The starting design is a 71-residue minibinder that rests a helix and part of a β-sheet against its target, a peptidase A2 domain-containing protein from Rhizophagus irregularis.

Starting design: MKIYKFDYEGVEIEVDKENFTPEARKRVYRKLKKKFPDAIGIYFESDEDYFYLYLLDENKEEHKLELIKKQ

Target: MKNEEKKTTAMRTELEVEDQLVSVIIDTGAAVSVITDKLRRRLNIPIFGKSKFRCIIANGQKIAALGKANITLRYKDELETLKEVEVIDSEEEDLILGNDIWKLYNAKINFEDHTLRIEEKGEIITIPVGYEREAIYESEESEDDEEYESNDEGEVFKMHQNFK

All structures and binding effects are predicted, so experiments might show something different.

On the binder's third strand, I40 and I42 form backbone hydrogen bonds with target I47, and Y43 lies over target G49 and K50. From neighbouring strands, binder L56 touches target I47, K60 touches target L66, and E62 pairs with target K50. Along the binder's helix, P22 meets target N70 and L82, R25 meets target F48, K26 forms a salt bridge with target E18, and Y29 rests on target P46. Each mutant is compared with the template, the best design up to that point.

## Y43A

Predicted affinity falls with Y43A. Alanine removes the ring that covers target G49 and K50, and the binder can no longer be placed reliably. A methyl group is probably too small for this surface.

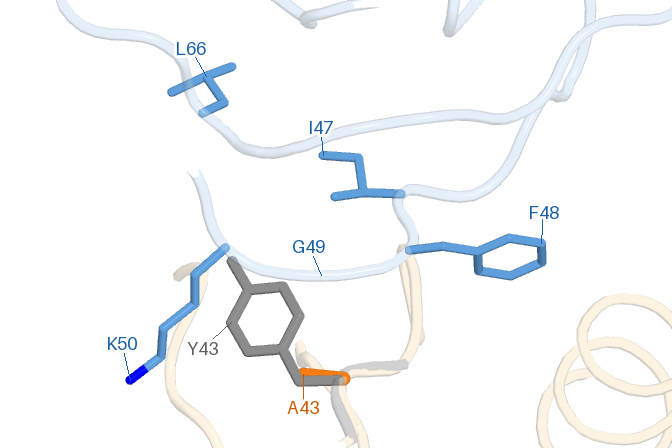
Y43A is overlaid on the template's pose, with the old side chain gray, the new one orange, and target I47 to K50 and L66 blue. These views use one predicted model apiece and draw its polar contacts as dashes; the text goes by what most predictions agree on, which may be fewer bonds.

## Y29Q

Y29Q also lowers predicted affinity. The tyrosine lies against target P46, whereas the glutamine mutant has no dependable binding mode. Aromatic rings stack well on proline, which a flexible amide may not reproduce.

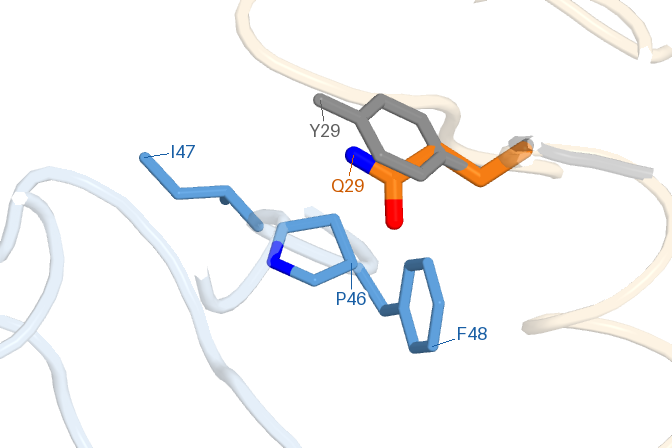
Y29Q is overlaid on the template's pose beside target P46, I47 and F48.

## I42V

With I42V, predicted affinity falls. The isoleucine bonds to the backbone of target I47 and touches target F48, but with valine the binder's placement is uncertain. Valine keeps the same backbone groups, so the lost carbon may matter for packing in this template.

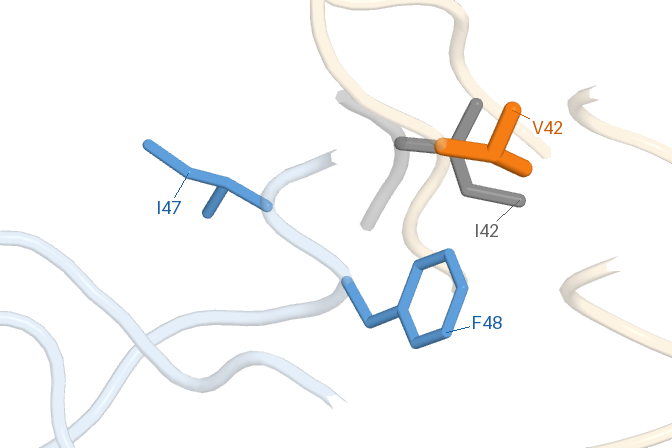
I42V is shown with target I47 and F48.

## Y43R

Y43R brings a fall in predicted affinity. No convincing complex emerges once arginine replaces the ring over target G49 and K50. Length alone appears insufficient, and a positive charge may sit poorly beside that lysine.

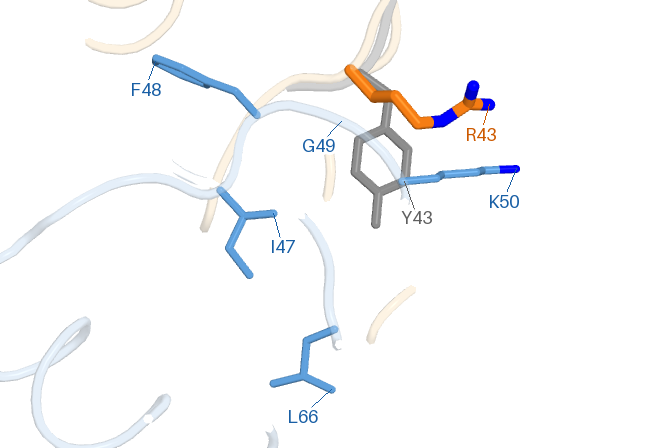
Y43R is overlaid on the template's pose near target I47 to K50 and L66.

## I40D

Predicted affinity is about the same with I40D, and the change is not kept. Aspartate retains the backbone bond to target I47 but trades packing there for a salt bridge and a backbone hydrogen bond with target R40. Binder K60 gains a salt bridge with target D37 while nearing the positive target R40 and R41. These gains and costs plausibly cancel.

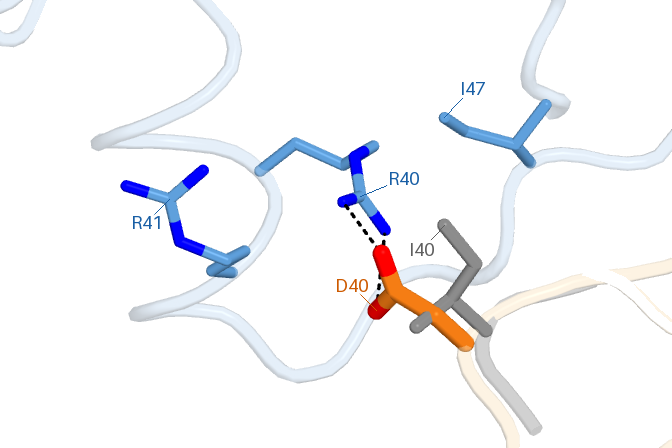
I40D is shown with target R40, R41 and I47.

## E23D

E23D lowers predicted affinity. This helix glutamate has no persistent target contact in the template, yet shortening it leaves the pose in doubt. The contacts do not explain why.

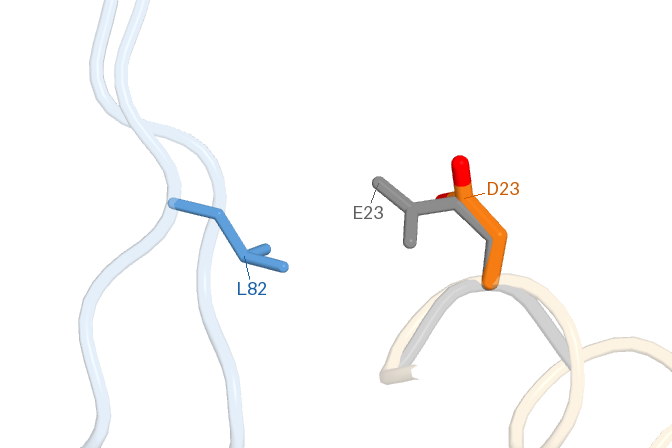
E23D is overlaid on the template's pose near target L82.

## E62R

Predicted affinity falls for E62R. The glutamate forms a salt bridge with target K50, and the mutant lacks a well-defined pose. Reversing the charge probably turns attraction into repulsion.

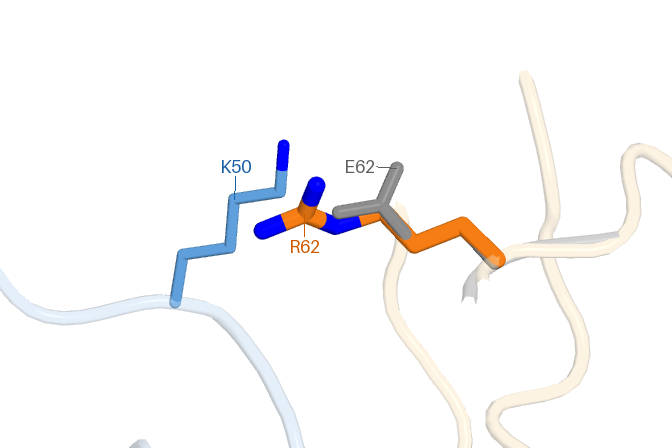
E62R is overlaid on the template's pose beside target K50.

## I40K

I40K reduces predicted affinity. Isoleucine sits against target I47, while the lysine mutant cannot be positioned with confidence. Since aspartate is tolerated, repulsion from target R40 is a likelier cause than lost packing alone.

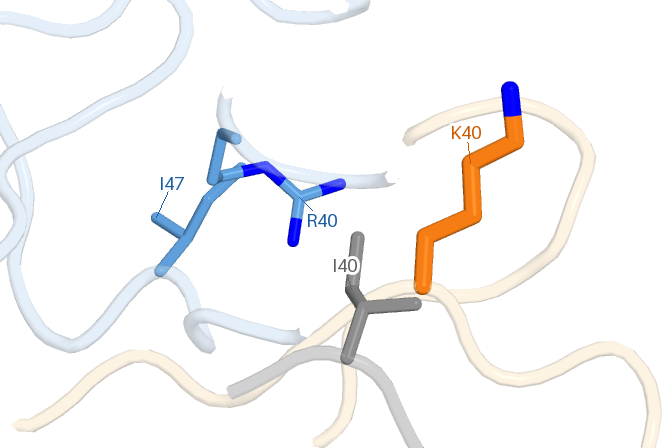
I40K is shown with target R40 and I47.

## L56V

With L56V, predicted affinity drops. Leucine reaches target I47 from the binder's fourth strand, and the shorter valine may fall short of it, though the mutant's pose is too uncertain to tell.

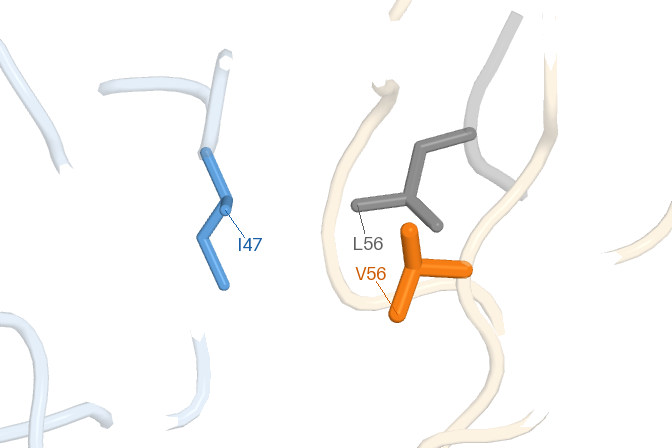
L56V is shown with target I47.

## L56E

Predicted affinity also falls with L56E, so the starting design remains the template. A carboxylate replaces the leucine against target I47, and no reliable pose results. Both mutants at this position suggest a need for a nonpolar side chain with enough reach.

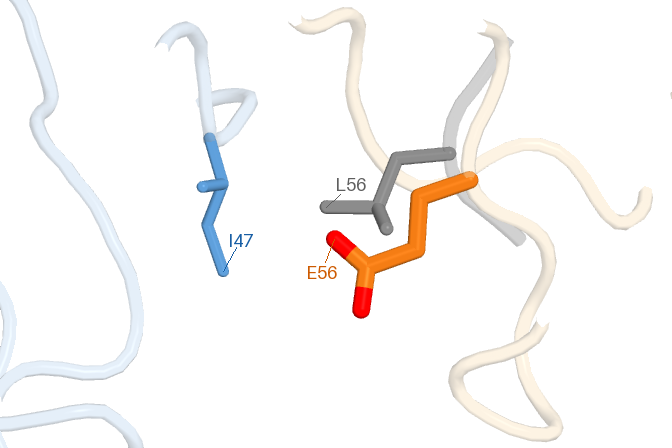
L56E is shown beside target I47.

## E66R

Predicted affinity rises sharply with E66R, which becomes the template. Neither side chain, on the binder's sixth strand, holds a lasting target contact. Elsewhere, binder K26 gains packing against target E18 and a hydrogen bond to the backbone of target N70, and binder R30 gains a salt bridge with target E18. Binder K60 leaves target L66. The effect appears indirect, perhaps through the binder's overall charge or seating.

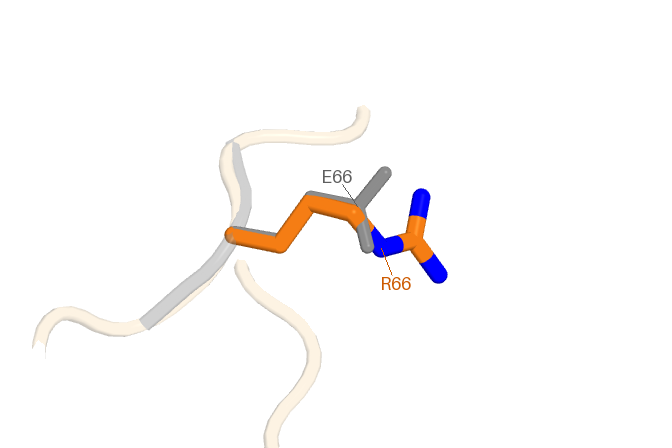
E66R is shown with the old binder overlaid on the new pose and no target residue near enough to draw.

## Y43F

Y43F lowers predicted affinity. The ring still covers target G49 and K50 but exchanges target F48 for I47 as the binder shifts. Binder I42, E45 and K60 gain contacts with target F48, K50 and L66, respectively, while binder K26 loses its packing against target E18 and P46 and its bond to target N70. The hydroxyl may help maintain an orientation that suits the helix.

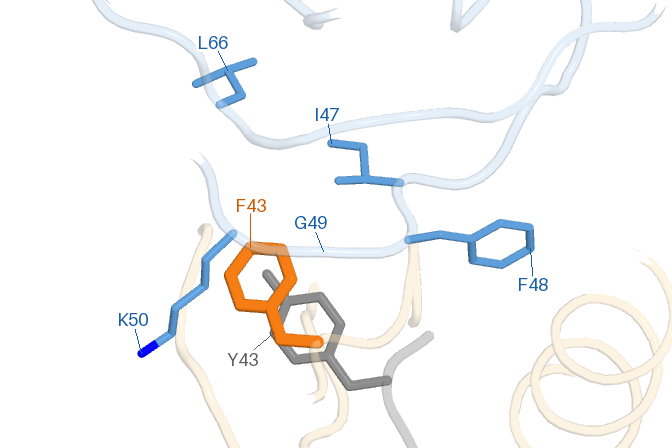
Y43F is shown with target I47 to K50 and L66.

## I42V with R66

On the template carrying R66, I42V leaves predicted affinity essentially unchanged and is not retained. Both residues make the backbone bond to target I47, and binder R25 gains a hydrogen bond to target N70. Here the isoleucine has no steady packing against target F48 to lose, which may explain why valine is now tolerated.

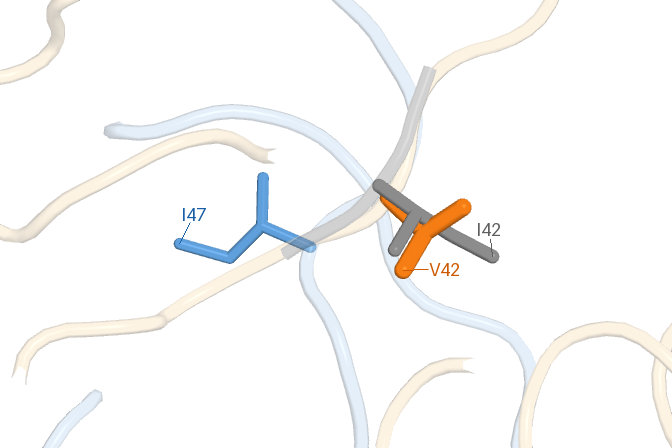
I42V is shown beside target I47.

## F44A

F44A raises predicted affinity and joins E66R in the template. Neither residue at this third-strand position consistently touches the target, but binder R25 now lies against target P46. Removing the bulky ring might let the helix settle differently.

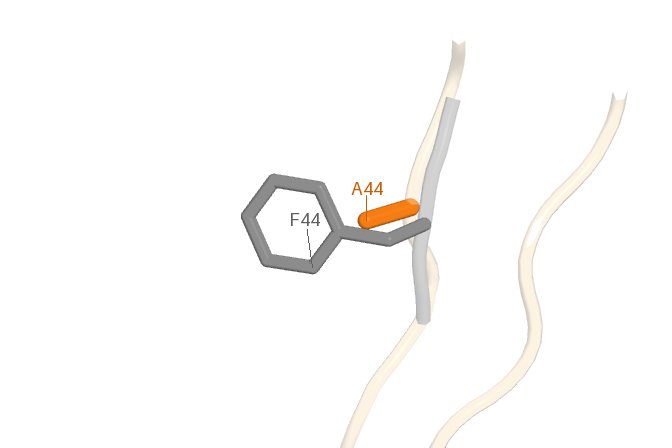
F44A is shown with no target residue close enough to draw.

## K33L

K33L gives a large rise in predicted affinity and is carried forward. Lysine only grazes target N44, whereas leucine packs against it from the helix. Binder Y29 also gains a hydrogen bond to target R40, while binder E62 loses its salt bridge with target K50. A compact nonpolar side chain probably fits this target loop better than a flexible, charged one.

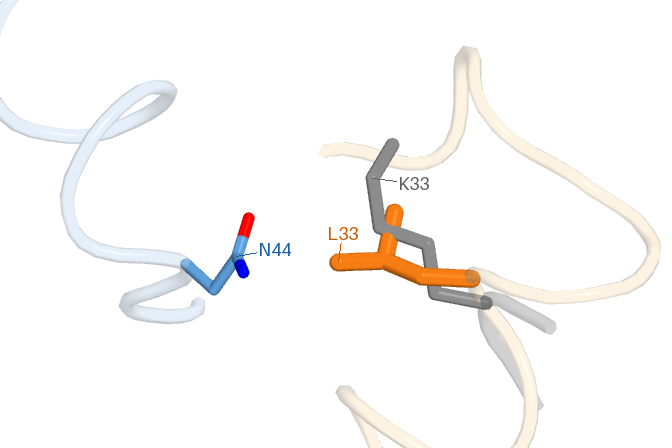
K33L is shown with target N44.

## L33V

Predicted affinity holds roughly level with L33V, and the template keeps leucine. Valine makes only glancing contact with target N44. Close packing there thus seems dispensable, and the benefit of K33L may owe more to removing the lysine.

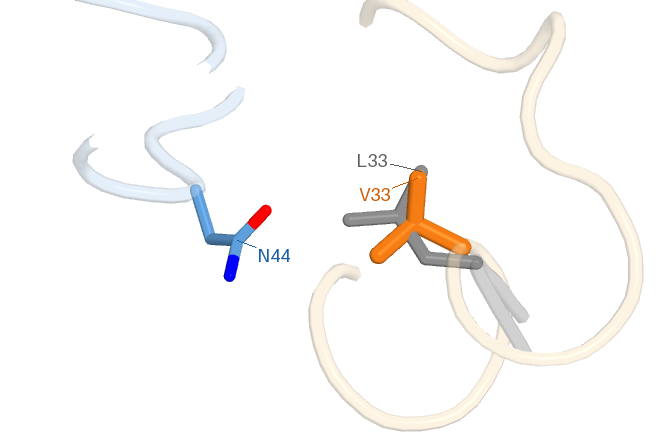
L33V is shown beside target N44.

## Final design

The best design overall combines E66R, F44A and K33L, with a confidently modelled interface and a predicted affinity far above that of the start.

Final design: MKIYKFDYEGVEIEVDKENFTPEARKRVYRKLLKKFPDAIGIYAESDEDYFYLYLLDENKEEHKLRLIKKQ

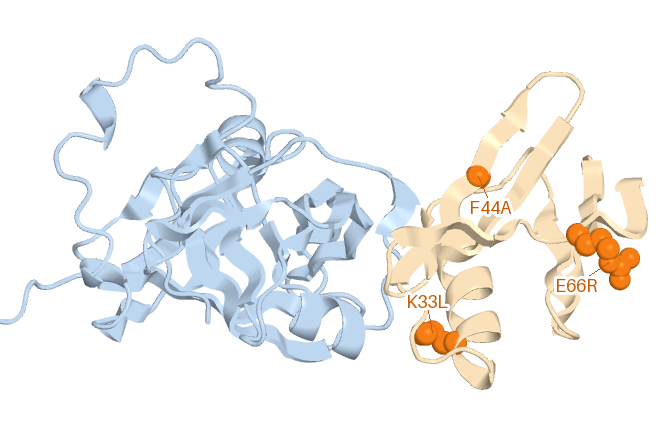
The final complex shows the target in pale blue and the binder in pale orange, with side chains that differ from the start as orange spheres.

## What the target wants

The predictions favor a binder strand that pairs with the backbone of target I47 through positions 40 and 42, supported by leucine at binder position 56 and by tyrosine at 43 across target I47 to K50. Binder position 40 accepts isoleucine or aspartate. Isoleucine is the safer choice at 42, where tolerance of valine depends on the template.

On the binder's helix, the favored arrangement has P22 against target N70 and L82, R25 and an aromatic Y29 on target P46, positive K26 and R30 beside target E18, and leucine or valine at 33 near target N44. Away from direct contact, arginine at binder position 66 and alanine at 44 are preferred.

The predictions argue against positive charge at binder positions 40 and 62, lysine at 33, and replacing Y43, even with phenylalanine. Glutamine at 29, aspartate at 23, and valine or glutamate at 56 are also disfavored, at least in the starting design.